# Mutating a nanobody against a LysR family regulator

The target is a LysR family transcriptional regulator from Lactobacillaceae.

Target sequence: MNLRHLVFFKELARTQHMSQAAENLGISQPSLSYAIKKLEEELHVPLFEPDGRNIRLTNLGETYLKYVTVALNNLDAGDELLSQLVNPNTGHINLGERKISCVNA

Starting nanobody, numbered sequentially along the chain: QVQLQESGGGLVQAGGSLRLSCAGSGRTYRIKAWAWFRQAPGKEREFVSSIDKSSGSTVYRDSVKGRFTIARDNAANAVYLQMNSLKPEDTAVYYCAAKRPFSPFSYWGQGTQVTVSS

Predicted starting complex, target first:
């Protein structure tokens, strides 16, 4: 499971427009299309389906999106915490109501 | 909290060159990738180029491939856009942007004007 593909899936699910999602992610549209295809192959289910000239989530895609969103939010929160624990300018970190000093290398 | 400041915009004749700079400050450790976007009057903002902070891997909008080069300097928390063979169609406000690993681009600078005259 490639985490980049999950990030791409979430953004495509939000926009439901391939070109817009690719721009928002800073990737080419072929790269986005490839990533979604690989994700669907790995899961053995379609996450998107045609909607005229656009795309939309399938019912399975909507269900999967709920779990992907929680997973990516947790990873983002962890990344944010690590960034806060390393403050290059002050050497101080707030963890709730306690302050912890750290020394940057 | 990442702050981005662009510089290097200006007026240039078609066929000319400009180099844009973007200085990042704040908690730049969280940045996964840098990018340039642009917005012409009356048009939506569009992607120009991106560079992965760690790997240096780049992506370019097709209309700028071979003419524009994105580069980064991780020690300076800076990103650059070398723009060659400029065309009037490249006239826009150029924005520096940054993203965290698990999100789309969400940090933006104020923009710098690039005007290409015929």
């Amino acid at each position: 499971m490639n985490l980049r593909h999950l990030v791409f899936f979430k953004e495509l699910a939000r926009t439901q427009h391939m070109s817009q999602a690719a721009e928002n992610l800073g990737i080419s549209q072929p790269s986005l299309s490839y990533a979604i295809k690989k994700l669907e192959e790995e899961l053995h289910v379609p996450l998107f389906e045609p909607d005229g000239r656009n795309i939309r989530l399938t019912n399975l895609g909507e269900t999967y999106l709920k779990y992907v969103t929680v997973a990516l939010n947790n990873l983002d929160a962890g990344d944010e915490l690590l960034s806060q624990l390393v403050n290059p300018n002050t050497g101080h970190i707030n963890l709730g109501e306690r302050k912890i000093s750290c020394v940057n290398a | 909290q990442v702050q981005l400041q662009e510089s290097g915009g200006g007026l240039v004749q078609a066929g000319g060159s400009l180099r844009l700079s973007c200085a990042g400050s704040g908690r730049t450790y969280r940045i996964k990738a840098w990018a340039w976007f642009r917005q012409a009057p009356g048009k939506e903002r569009e992607f120009v180029s991106s560079i992965d902070k760690s790997s240096g891997s780049t992506v370019y909008r097709d209309s700028v491939k071979g003419r524009f080069t994105i580069a980064r300097d991780n020690a300076a928390n800076a990103v650059y856009l070398q723009m060659n063979s400029l065309k009037p169609e490249d006239t826009a406000v150029y924005y520096c942007a940054a993203k965290r690993p698990f999100s789309p681009f969400s940090y933006w600078g104020q923009g710098t004007q690039v005007t290409v005259s015929s």

None of these binders has been made or assayed; all structures and binding effects are predictions.

## 1. F102→L

The starting nanobody is the current lead, and its CDR3 residue F102 rests against target L75 and D76. Replacing it with leucine is predicted to be damaging. The model cannot place this design reliably, so contacts offer no explanation.

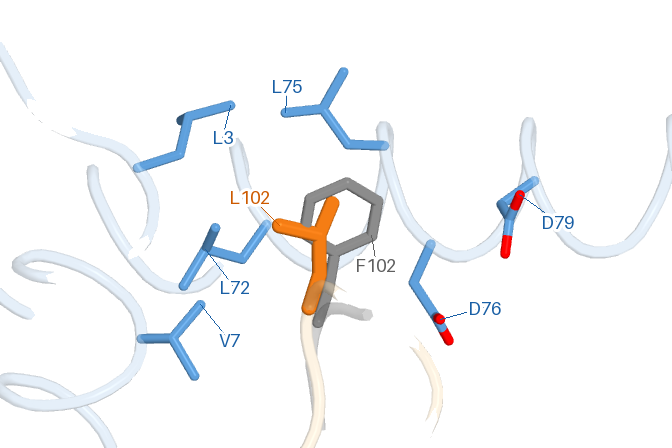
F102→L beside target L3, V7, L75 and D76, with the old side chain gray, the new one orange and target residues blue. Each close-up shows one of several predicted models, with close polar atoms joined by dashes; the text counts only contacts that most of the models share.

## 2. Y29→I and F105→P

Y29 in CDR1 touches target S83, while F105 in CDR3 lies against target L25 and G26 and shares a backbone hydrogen bond with target N24. The pair underperforms in silico. No dependable pose emerges. Proline cannot donate a backbone hydrogen bond, which may matter, but either mutation could be responsible.

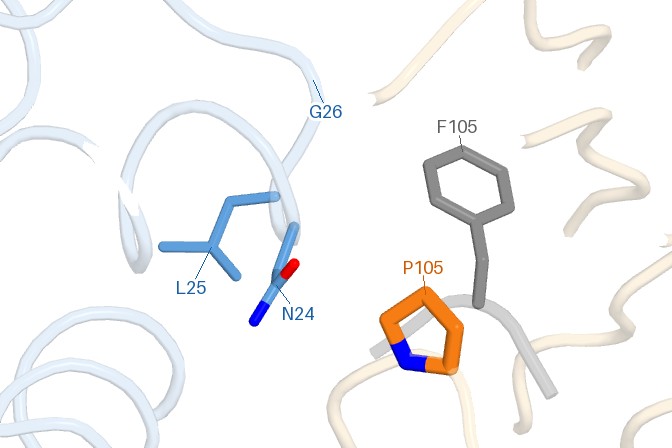
F105→P near target N24, L25 and G26.

## 3. R100→T

R100 in CDR3 forms salt bridges with target D76 and E80. Threonine here is expected to reduce affinity. The binding geometry becomes uncertain, plausibly because a short, neutral side chain cannot pair with these carboxylates.

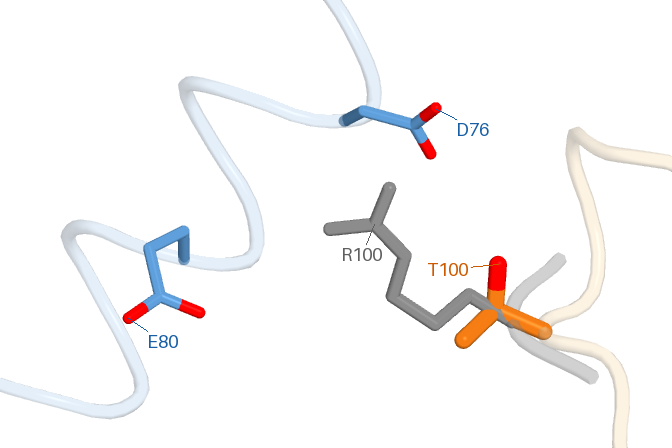
R100→T with target D76 and E80.

## 4. K32→R and P101→R

K32 in CDR1 has no persistent target contact, and P101 in CDR3 only grazes target V7 and D79. Together the mutations are predicted to stabilize the complex, and this design becomes the current lead.

R32 still makes no lasting contact, whereas R101 forms a salt bridge with target D79. Binder R30 shifts its salt bridge from D79 to target D76, and Y29 reaches target N87. Binder R100 lets go of target E80, and R27 of target Q84. Another positive charge facing this acidic helix is a likely benefit, although neither mutation is tried alone.

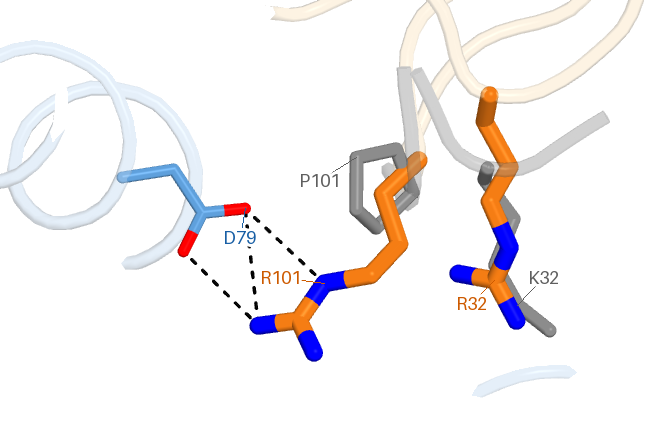
P101→R and K32→R, shown with target D79.

## 5. Y29→S and R100→Y

In the current lead, Y29 contacts target S83 and N87, and R100 pairs with target D76. This design is predicted to be severely damaging, and its position on the target is unresolved. Losing the charge at 100 would fit the threonine result, but the smaller residue at 29 may contribute.

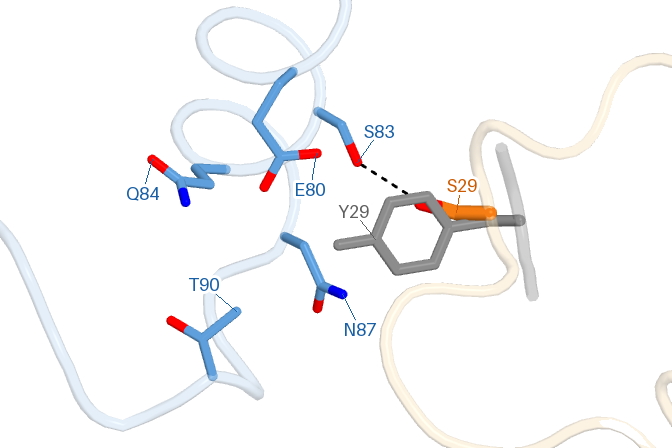
Y29→S near target E80, S83, Q84 and N87.

## 6. K99→D and F102→K

K99 in CDR3 brushes target L25, and F102 now sits among target V7, L72, L75, D76 and D79. The mutations are expected to reduce affinity sharply. Without a trustworthy pose, the cause is conjectural: lysine brings charge to a partly hydrophobic patch, and aspartate makes the loop less positive near an acidic surface.

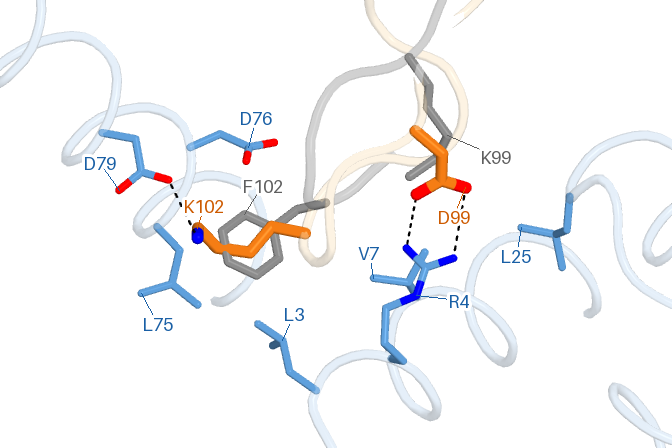
F102→K and K99→D with target V7, L25, L75, D76 and D79.

## 7. R30→Y and F102→E

R30 in CDR1 forms salt bridges with target D76 and E80, hydrogen-bonds to the D76 backbone and lies along D79, E80 and S83. F102 covers the patch around target V7, L72 and L75. The design underperforms badly in silico and yields no reliable complex. It removes a positive charge and adds a negative one near target D76 and D79, and either change could be costly.

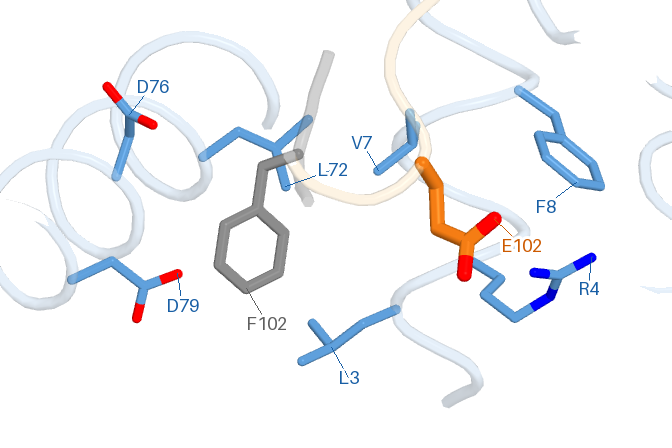
F102→E laid onto the earlier design's pose, near target V7, L72, D76 and D79.

## 8. R30→S and F102→Y

The same positions change: R30, paired with target D76 and E80, and F102, set against target V7, L72 and L75. The combination is predicted to destabilize the complex.

The nanobody shifts, and S30 touches only target E80. Y102 contacts target L3, L72, L75 and D76, with a backbone hydrogen bond to D76. Binder R101 and S103 also gain hydrogen bonds to D76, while F105 loses target N24 and L25. The new bonds may not make up for the missing R30 salt bridges, though the mutations' effects cannot be separated.

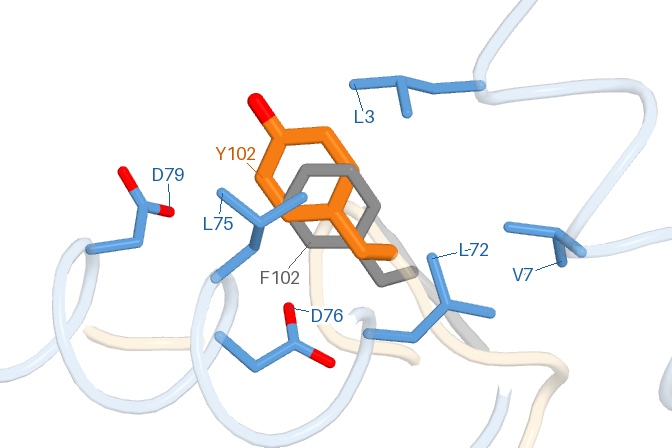
F102→Y among target L3, L72, L75 and D76.

## 9. P104→D and F105→Y

P104 in CDR3 contacts target E11 and N24, and F105 meets target N24, L25 and G26. This pair is predicted to be highly damaging.

In a shifted pose, D104 finds a salt bridge with target R14 but sits close to the like-charged E11. Y105 has no lasting contact, and binder R30 loses its bonds to target D76. Repulsion from E11 is a plausible cause, although the aspartate is not tried alone.

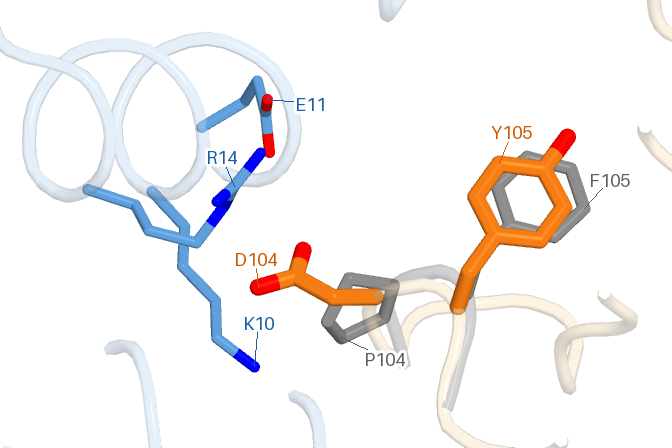
P104→D and F105→Y near target K10, E11 and R14, with the old binder laid onto the new pose.

## 10. Y29→S and R101→H

Y29 lies against target S83 and N87, and R101 pairs with target D79. Mutating them is expected to reduce affinity greatly.

S29 makes no consistent contact, and H101 only skims target V7. Binder R30 picks up a salt bridge with D79 but leaves target S83. Histidine is shorter than arginine and mostly neutral, so it probably substitutes poorly, and the lost tyrosine contacts may add to the cost.

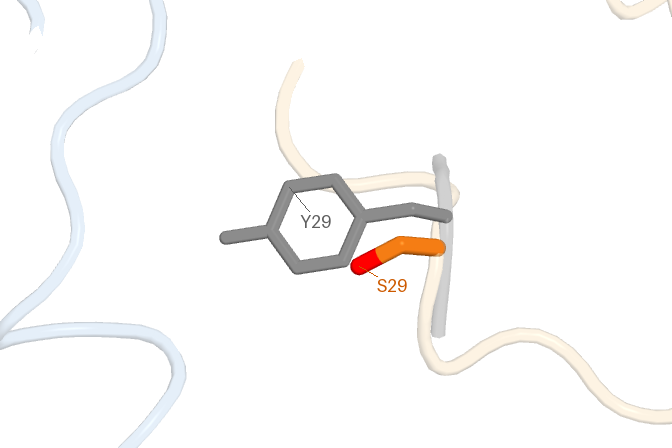
Y29→S with the old binder laid onto the new pose and no target residue close enough to be drawn.

## 11. R30→M and R101→Y

R30 pairs with target D76 and E80, and R101 with target D79. The design is predicted to destabilize the complex strongly.

The pose moves, leaving M30 against target E80 and Y101 with a backbone hydrogen bond to D76. Binder R32 steps in to pair with D79 and hydrogen-bond to target S83, while F105 loses its bond to target N24. R32 apparently cannot compensate for the arginines removed.

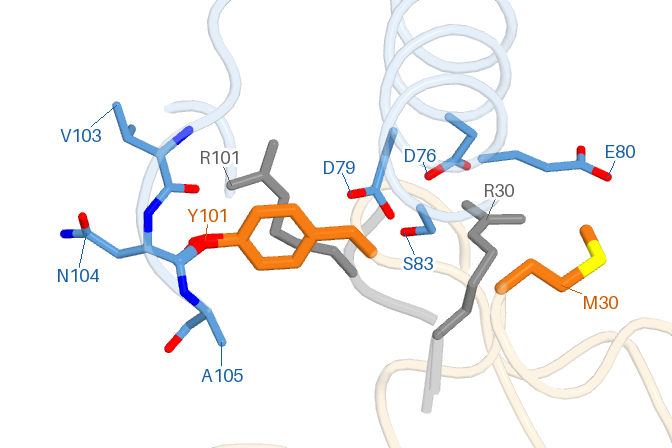
R30→M and R101→Y facing target D76, D79, E80 and S83.

## 12. P104→V

P104 touches target E11 and N24. Valine is predicted to be advantageous, and the design becomes the current lead, retaining R32 and R101.

V104 keeps only the E11 contact, and binder F105 loses its hydrogen bond to target N24 and its close contact with L25. These losses do not explain the gain. Valine may ease proline's constraint on the loop without placing a negative charge beside E11.

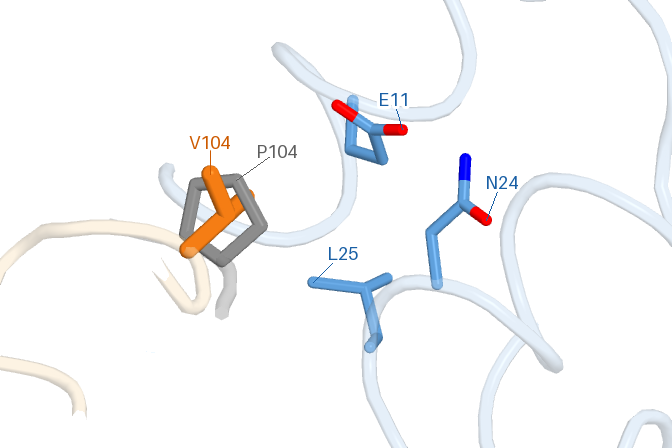
P104→V with target E11, N24 and L25.

## 13. Y29→I and R30→E

Y29 contacts target S83 and N87, and R30 still pairs with target D76 and E80. The design falls far short of the current lead in silico.

I29 retains only S83, and E30 sits against the like-charged E80. Binder R100 gains a salt bridge with E80, and F102 trades target D79 for D76. Charge reversal at 30 probably accounts for much of the loss, though I29 may share in it.

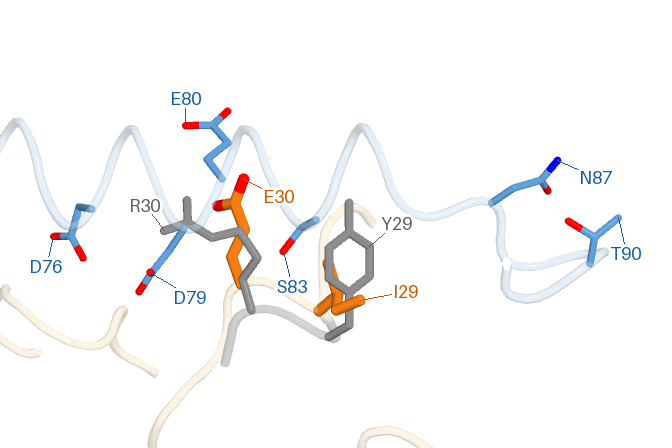
R30→E and Y29→I near target D76, E80, S83 and N87.

## 14. R100→I and S103→A

R100 pairs with target D76, and S103 in CDR3 lightly touches target V7. A large drop in affinity is expected from these mutations.

I100 only grazes D76, and A103 remains marginal at V7. Binder V104 gains contact with target N24 and L25, but framework F47 loses a backbone hydrogen bond to target E23. The missing salt bridge is the likelier cause, since little changes at 103.

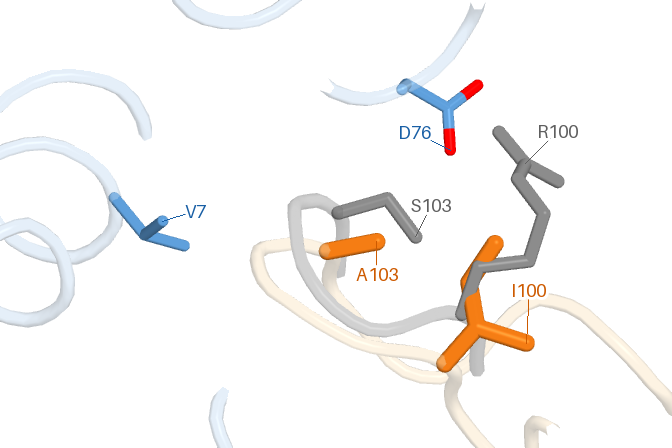
R100→I and S103→A with target V7 and D76.

## 15. R100→M

R100, the partner of target D76, now changes alone. Methionine is predicted to be very damaging.

M100 holds no persistent contact, and binder F47 again loses its hydrogen bond to target E23. Methionine is long and flexible but uncharged, which suggests that this position needs arginine's charged tip as well as its reach.

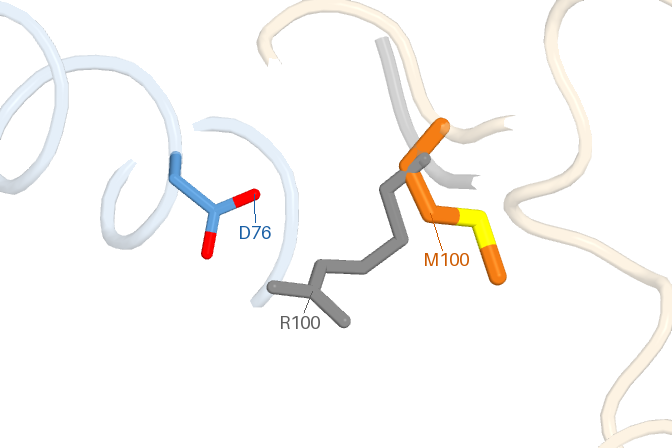
R100→M beside target D76.

## 16. R30→K

R30 pairs with target D76 and E80, bonds to the D76 backbone and contacts D79 and S83. The lysine design underperforms in silico.

K30 keeps only the salt bridge with E80, while binder F105 regains target L25. Charge alone seems insufficient here, as arginine's broad guanidinium group can engage more partners than lysine's amine.

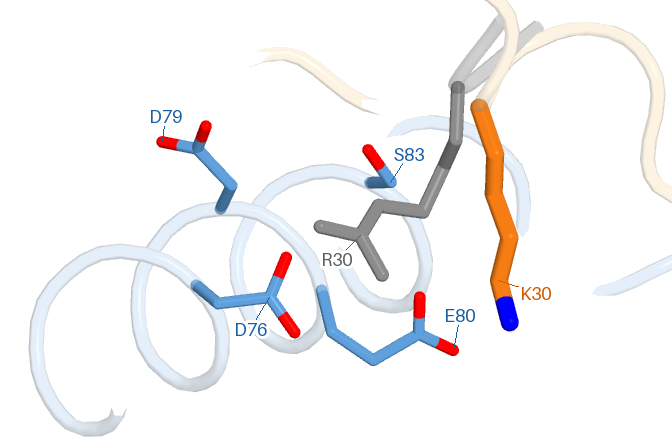
R30→K with target D76, D79, E80 and S83.

## 17. F102→L and F105→Y

F102 contacts target L3, L72, L75 and D79, while F105 only brushes target N24 and L25. The pair is expected to enhance affinity, and this design becomes the current lead.

L102 nestles against target L3, V7 and L75, Y105 remains peripheral, and binder R30 loses contact with target S83. Leucine may suit this aliphatic patch, yet F102→L alone is predicted to be damaging in the starting nanobody. Its value may therefore depend on Y105 or the intervening mutations, and neither change can take sole credit.

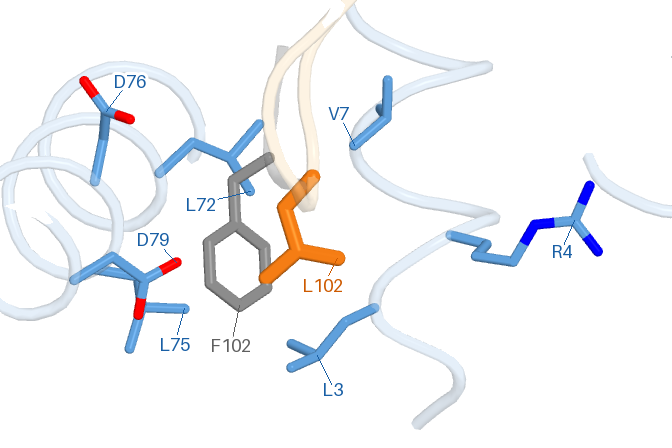
F102→L among target L3, V7, L72 and L75.

## What the predictions favor

Design 17 is the best overall. It carries K32→R, P101→R, F102→L, P104→V and F105→Y, far outperforms the starting nanobody in silico and has a confidently modelled interface.

Final sequence: QVQLQESGGGLVQAGGSLRLSCAGSGRTYRIRAWAWFRQAPGKEREFVSSIDKSSGSTVYRDSVKGRFTIARDNAANAVYLQMNSLKPEDTAVYYCAAKRRLSVYSYWGQGTQVTVSS

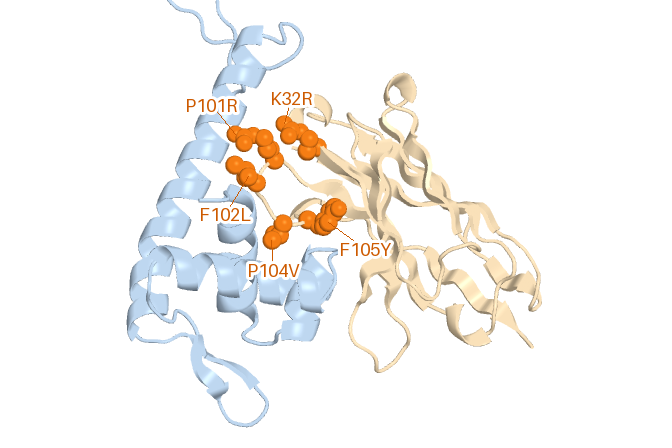
The whole final complex, with the target pale blue, the binder pale orange and side chains that differ from the start as orange spheres.

The predictions chiefly favor arginines facing the target's acidic helix. Binder R30 pairs with D76 and E80, R100 with D76, R101 with D79 and R27 with E80. Every design that replaces R30, R100 or R101 underperforms, even with lysine at 30, although R101 is only replaced alongside other mutations.

Binder position 102 appears to need a hydrophobic side chain against target L3, V7 and L75, with the choice between leucine and phenylalanine depending on context. Valine is favored over proline at 104, beside target E11. Binder Y29 hydrogen-bonds to target E80 and rests on S83; designs that shrink it fare worse, though each carries another mutation. In the framework, F37 meets target N24, F47 meets E23 and G26, and R61 pairs with E23, but mutations there are unexplored.

The predictions argue against neutral residues at binder positions 30 and 100 and, less directly, against charge at 102 or acidic side chains near target E11, D76, D79 and E80.